Mutations in a minibinder designed against a DUF1515 domain-containing protein

The target was a DUF1515 domain-containing protein from Nitratireductor.

Target sequence: MTQASVERTLGQILGELKGIDDRLKRADDSRAVVHRRLDEVSERLSHVEGEVEATKKTVNDMKPVTDDMAQLRTQAAGAGTLGRWLIRIGIGVVTLASWIVAGYTWLTGRPPP

Starting binder sequence: SPMKAYIRRLIGAIEKSMAEIRRDLAEAAALGPGPPPPELARIQAQLRRDLATHERDYRQLIEYLNA

Backbone model:
């Protein structure tokens, strides 16, 4: 091996070692960001779970109102507009609850209770 | 030799980095069952790419140390 060939080979090895060192430093720098994002995701997931449980309770508490609306509709069949409004509100609440459950499943990958 | 000392320092640092990446992947997997949300999926994909890169670089360092 000539002196020039040895110097070229050493330069190539040192360049490769520097490339490895740079990749390692980049990975170290990005890890603090990764930890913060993992903590944020975990916190948001816990918050969403809490909101879904509160919404489920609200929907369950509205069941007696829905039953009363069915009876009111029967009594108000000749009176008209108020009965239609109450039925629409009841359908809207059920539809909204369905969307919240679907959204929770989508966001967390967890099946509904 | 100074070059081999440098290589040994890089090996130690890369072993530590790979262990930390594996720990982060385990932490991400423990956050919940089922498919991850898109943000978490991107984090996991980045960590897996970094781990694969470190594994290749680790093998290269071992070859240079033994040469």

All structures and changes in binding described here were predicted by computation, and none was checked by experiment.

(1) The first candidate carried Y6K+D57F and was far less likely to bind, by the model, than the starting sequence, which remained the working design. In the binder's first helix, Tyr6 had packed against target Leu17 and hydrogen-bonded to Asp21. In its second helix, Asp57 had touched target Ile20 and formed a salt bridge with Arg23. No reliable complex was obtained for the candidate, so the new contacts were unknown, although phenylalanine could not have preserved that charge pair.

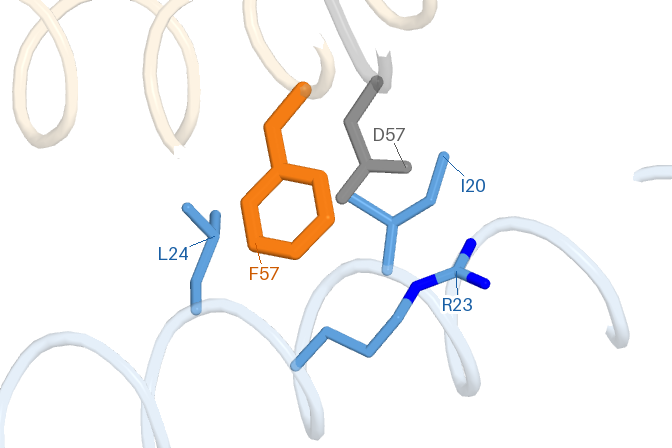
D57F is shown with target Ile20, Arg23 and Leu24; in the close-ups the old side chain is gray, the new one orange and the target's residues blue. In every panel, a dashed line is a polar contact in that particular model; the text counts only contacts that most of the models share.

(2) With D57W+Q60Y, predicted binding was reduced, and the pair was discarded. Binder Trp57 lay against target Ile20, Arg23 and Leu24 but gave up the salt bridge. Tyr60 hydrogen-bonded to target Glu16, which Gln60 had only grazed, and binder Ser17 gained a hydrogen bond to target Asp28. Further along the second helix, however, Leu61 lost target Ile20, and Tyr64 lost its contacts with target Glu16 and Leu17. The two large rings may have made their own contacts at their neighbours' expense.

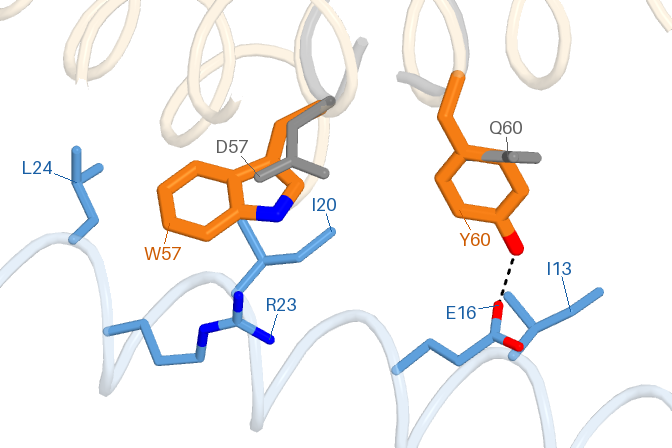
D57W+Q60Y is shown with target Ile13, Glu16, Ile20, Arg23 and Leu24, with the old binder superposed on the new pose.

(3) L10M+A13F, both in the first helix, was expected to reduce affinity and was not retained. Binder Leu10 had packed against target Leu17 and Asp21, whereas methionine touched Ile20 and Asp21. Binder Phe13 reached only target Leu24, as the much smaller alanine already had, and Tyr6 lost its hydrogen bond to target Asp21. The added bulk appeared to disturb the existing fit for little return.

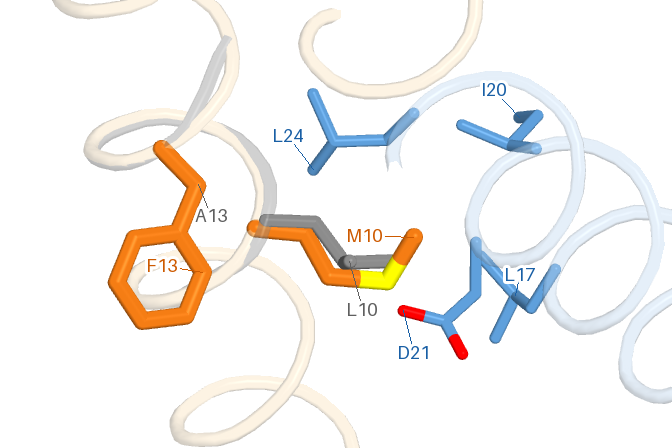
L10M+A13F is shown with target Leu17, Ile20, Asp21 and Leu24, with the old binder superposed on the new pose.

(4) Y6R+Y64L left predicted binding essentially unchanged, and the working design kept both tyrosines. Binder Arg6 still packed against target Leu17 but made no hydrogen bond to Asp21. Leu64 retained target Ile13 while losing Leu17 and the hydrogen bond to Glu16, and binder Glu39 lost its salt bridge to target Arg37. In exchange, binder Gln60 hydrogen-bonded to target Glu16, and binder Met3 and Asp24 reached target Ile13 and Leu38, respectively. Neither tyrosine was therefore indispensable, perhaps because other contacts compensated.

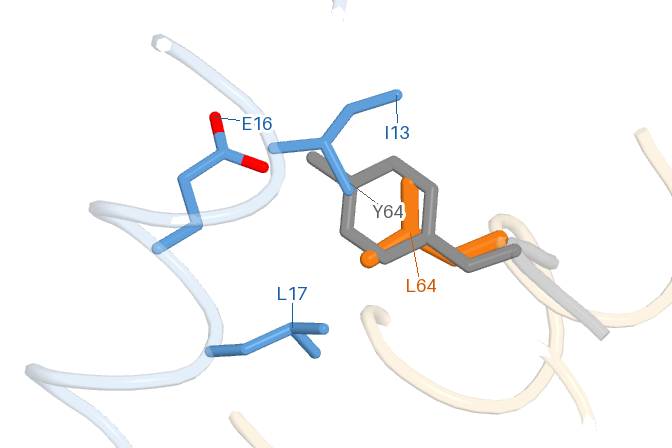
Y64L is shown with target Ile13, Glu16 and Leu17.

(5) E27F+I43L was expected to enhance affinity and became the working design. Glu27, in the binder's first helix, had sat close to target Asp39, a pairing of like charges. Phenylalanine removed that pairing and packed against target Leu38 and Ser42. On the second helix, Leu43 kept the isoleucine's contact with target Arg37 and added Val34. Binder Ser17 switched its hydrogen bond from target Arg31 to Asp28, while binder Ile21 packed against that arginine and Asp24 formed a salt bridge with it. Relief of repulsion and better nonpolar coverage plausibly both helped, but the two mutations were not tested separately.

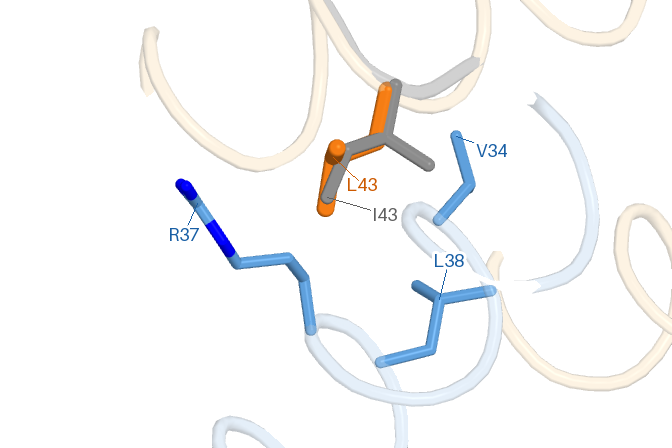
I43L is shown with target Val34, Arg37 and Leu38, with the old binder superposed on the new pose.

(6) The candidate with L10F+Y64F was less likely to bind, by the model, and was set aside. Binder Phe10 added target Ile20 to the leucine's contacts with Leu17 and Asp21. Phe64, lacking a hydroxyl, touched target Ile13 and Glu16 without the hydrogen bond and no longer reached Leu17. The hydrogen bonds from binder Tyr6 and Ser17 to target Asp21 and Asp28 also disappeared, as did the packing of binder Asp24 against target His35. As in candidate 3, replacing Leu10 coincided with loss of the Tyr6 bond, suggesting that leucine fitted this space better.

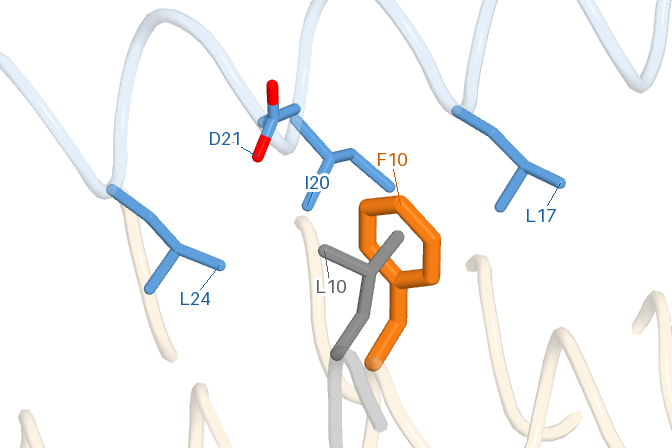
L10F is shown with target Leu17, Ile20, Asp21 and Leu24.

(7) Predicted binding was reduced by L31M+L40Q, so neither mutation was kept. In the working design, Leu31 of the binder's first helix packed against target Val41, Ser42 and Leu45; methionine kept the first two but missed Leu45. Position 40, on the second helix, made only marginal contact as either leucine or glutamine. Poorer coverage of the nonpolar patch was a possible cause, although the glutamine could also have contributed.

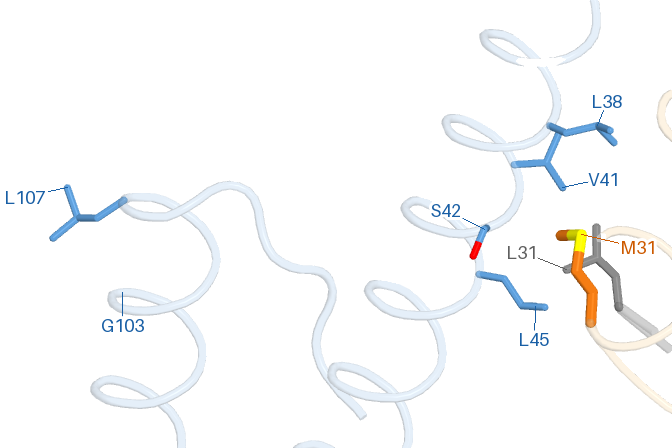
L31M is shown with target Leu38, Val41, Ser42, Leu45, Gly103 and Leu107.

(8) Y6E+L31S was expected to reduce affinity, and the working design stood. Binder Glu6 scarcely reached target Leu17 and lost the hydrogen bond to Asp21, whose negative charge it shared. The pose shifted, and the small, polar Ser31 left the patch at target Val41, Ser42 and Leu45 for Ala102. Binder Phe27 met target Thr105, Asp24 made a backbone hydrogen bond with target Trp106, and Arg9 paired with target Asp21. These additions apparently did not offset the losses, which included binder Ser17's bond to target Asp28 and binder Asp24's contacts with target His35.

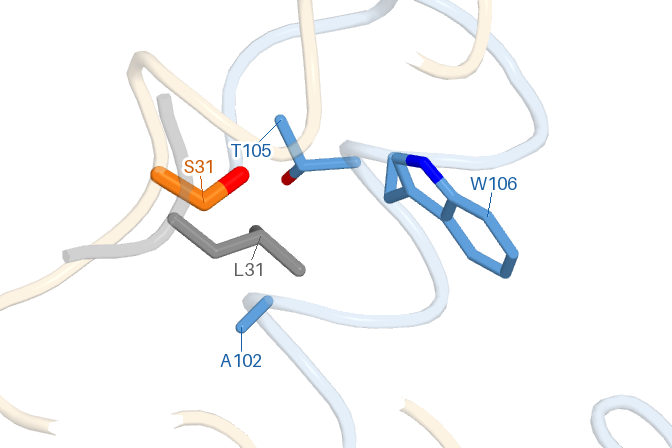
L31S is shown with target Ala102, Thr105 and Trp106, with the old binder superposed on the new pose.

(9) With P36V+L40I, predicted binding was about the same, and the pair was not adopted. Position 36, in the loop between the binder's helices, made no lasting contact as either proline or valine. Binder Ile40 packed against target Val41, where leucine had only brushed Leu38, and binder Gln46 gained a hydrogen bond to target Ser30. New contacts alone thus did not guarantee a predicted gain.

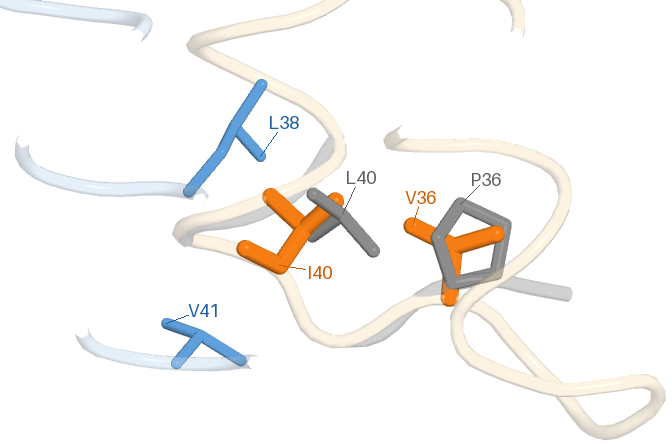
P36V+L40I is shown with target Leu38 and Val41, with the old binder superposed on the new pose.

(10) D24E+G34K made no appreciable difference to predicted binding and was not carried forward. Binder Asp24 had formed a salt bridge with target Arg31, hydrogen-bonded to His35 and packed against His35 and Leu38. The longer glutamate kept its contacts with His35 but merely packed against Arg31, which binder Ile21 no longer touched. Binder Gln46 and Asp50 gained hydrogen bonds to target Ser30, and Gln46 also reached target Val34, possibly balancing the losses. Loop position 34 of the binder had no stable contact before or after.

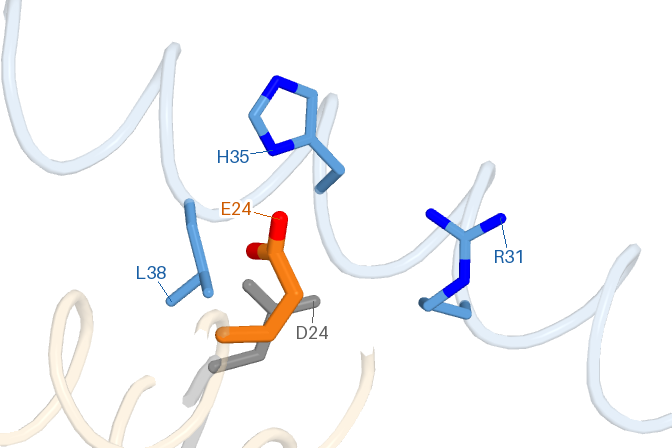
D24E is shown with target Arg31, His35 and Leu38.

(11) L31E+D57M was expected to reduce affinity greatly and was dropped. The model could not place this candidate with confidence, so only the former contacts were informative. Glutamate introduced a charge where binder Leu31 had covered target Val41, Ser42 and Leu45, and methionine removed the charge that had paired binder Asp57 with target Arg23. Either mismatch could have been responsible.

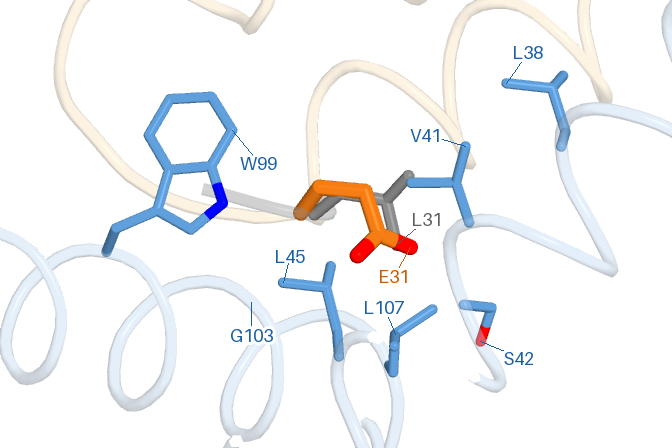
L31E is shown on the earlier design's pose with target Leu38, Val41, Ser42, Leu45, Trp99, Gly103 and Leu107.

(12) Predicted binding was improved by E20L+D50L, which was added to the working design. Glu20, in the binder's first helix, had formed a salt bridge with target Arg31 but also lay near the like-charged Asp28. Leucine gave up both electrostatic interactions and kept the packing against Arg31. On the second helix, Asp50 had touched only target Ala27, whereas Leu50 covered Ala27, Ser30 and Arg31. Binder Gln46 gained target Val34, although binder Leu31 lost target Val41 and Leu47 lost target Arg31. The pair probably benefited from less repulsion and from packing along the arginine's aliphatic stem, while binder Asp24 still supplied a counter-charge.

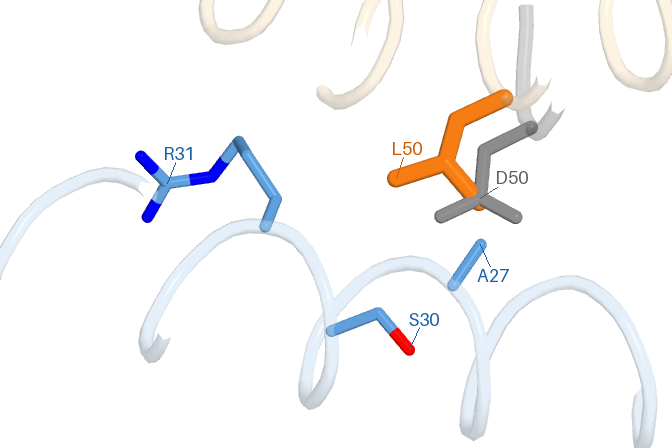
D50L is shown with target Ala27, Ser30 and Arg31.

(13) I21R+E39A made the binder much less likely to bind, by the model, and was rejected. Binder Ile21 had packed against target Arg31, and Glu39, on the second helix, had by this stage packed against target Val41 and formed a salt bridge with Arg44. No dependable pose emerged. Placing one arginine beside another may have been repulsive, and alanine could not keep the salt bridge, but their separate effects were unknown.

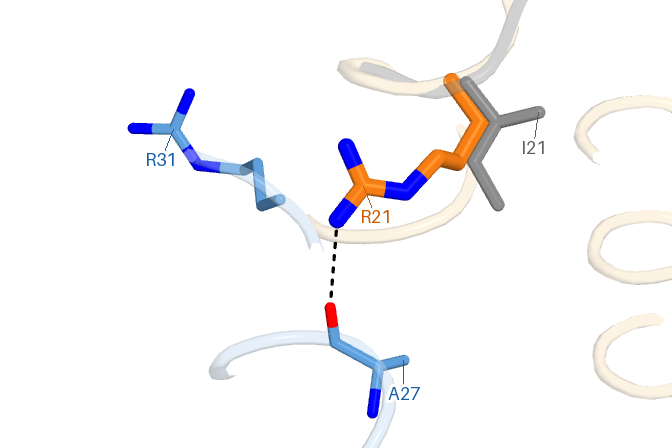
I21R is shown with target Ala27 and Arg31.

(14) S17G+L61F produced a large reduction in predicted binding and was not kept. Glycine removed binder Ser17's hydrogen bond to target Asp28 and made no persistent contact. Binder Phe61 added target Leu17 to the leucine's contact with Ile20, but Tyr64 lost target Ile13. These modest differences did not fully explain so large a fall; glycine may also have destabilised the first helix.

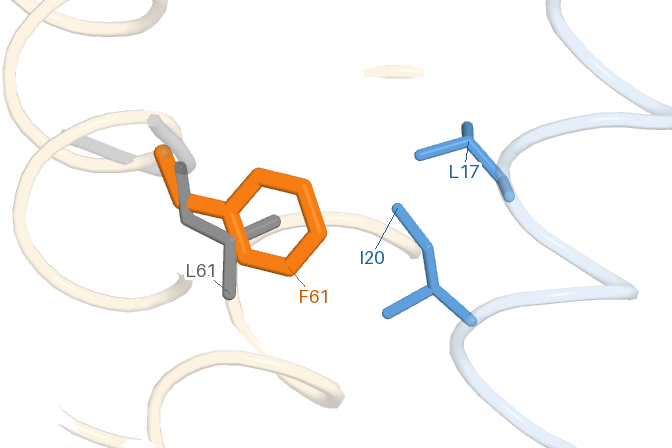
L61F is shown with target Leu17 and Ile20, with the old binder superposed on the new pose.

(15) With D24K+D57F, predicted binding was sharply reduced, and the working design was left as it was. No reliable complex could be modelled. Lysine reversed the charge of binder Asp24, which had engaged target Arg31 and His35, and phenylalanine again removed binder Asp57's pairing with target Arg23. Every candidate that replaced Asp57 had fared worse, consistent with a useful salt bridge, although each also carried a second mutation.

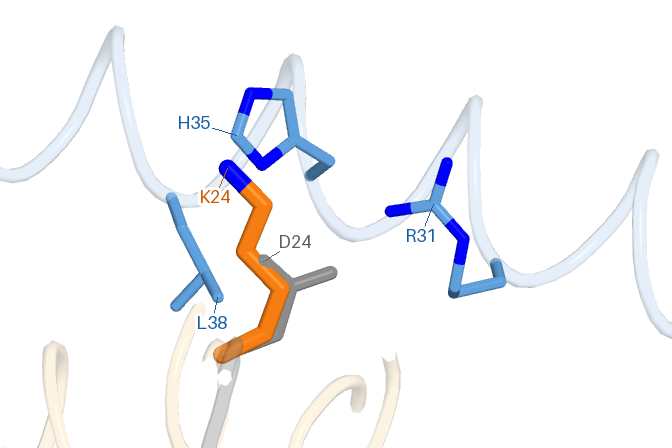
D24K is shown on the earlier design's pose with target Arg31, His35 and Leu38.

(16) M3I+L47D was expected to reduce affinity substantially and was discarded. Near the start of the binder, Met3 had packed against target Ile13 and Leu14, whereas isoleucine reached only Leu14. On the second helix, Leu47 had packed against target Val34, with which aspartate had little contact. Binder Ser17 lost its hydrogen bond to target Asp28, and binder Asp24 lost both its salt bridge to target Arg31 and its packing against His35. A charge facing the nonpolar valine may have unsettled the middle of the interface, though its effect was not isolated.

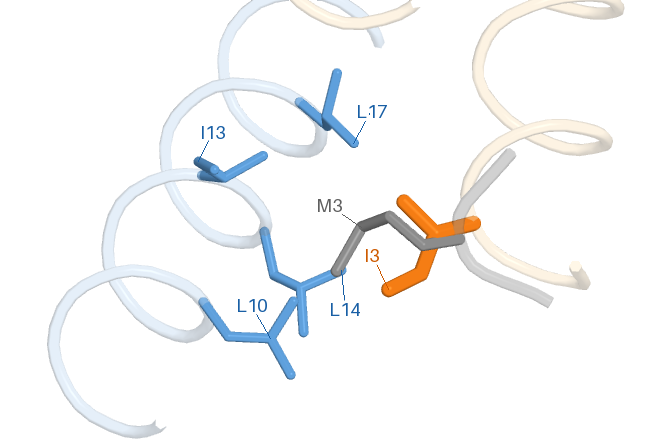
M3I is shown with target Leu10, Ile13, Leu14 and Leu17.

The best design overall was candidate 12, which carried E20L+E27F+I43L+D50L. Its interface was modelled with confidence, and it was far more likely to bind, by the model, than the starting design.

Final binder sequence: SPMKAYIRRLIGAIEKSMALIRRDLAFAAALGPGPPPPELARLQAQLRRLLATHERDYRQLIEYLNA

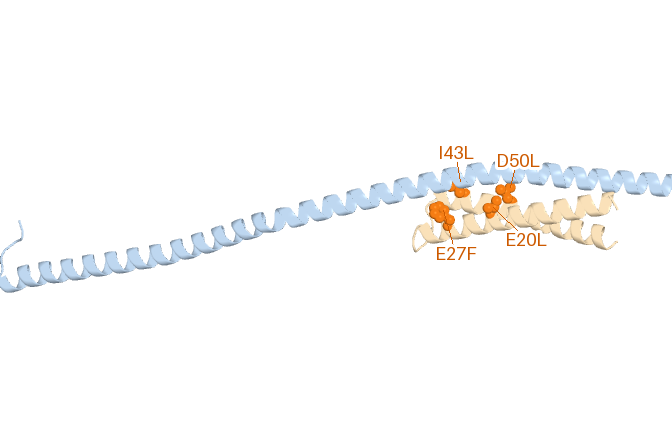
The final complex is shown with the target in pale blue, the binder in pale orange and the side chains that differ from the start as orange spheres.

The predictions favored nonpolar coverage along the target's helical face, supported by a few well-placed polar groups, although the paired mutations left each residue's share uncertain. At one end, binder Met3, Tyr6, Ile7, Leu10, Ile14, His54, Leu61 and Tyr64 covered target Ile13, Leu14, Leu17, Ile20 and Leu24. In the middle, leucines at binder positions 20, 43, 47 and 50, together with Ile21, suited the stretch from target Ala27 to Leu38, notably Val34 and the stem of Arg31. At the other end, an aromatic ring at binder position 27 and leucine at 31 suited target Leu38, Ser42 and Leu45.

Among polar contacts, the predictions favored keeping an acidic side chain at binder position 24 for target Arg31 and His35, Asp57 for target Arg23, Ser17 for target Asp28 and, more tentatively, Glu39 for target Arg44. Loop positions 34 and 36 of the binder tolerated the changes tried. The predictions disfavored acidic residues close to target Asp28 and Asp39, positive charges facing target Arg31, polar or charged replacements for binder Leu31 and Leu47, glycine at binder position 17, and larger side chains that gained contacts while displacing those of their neighbours.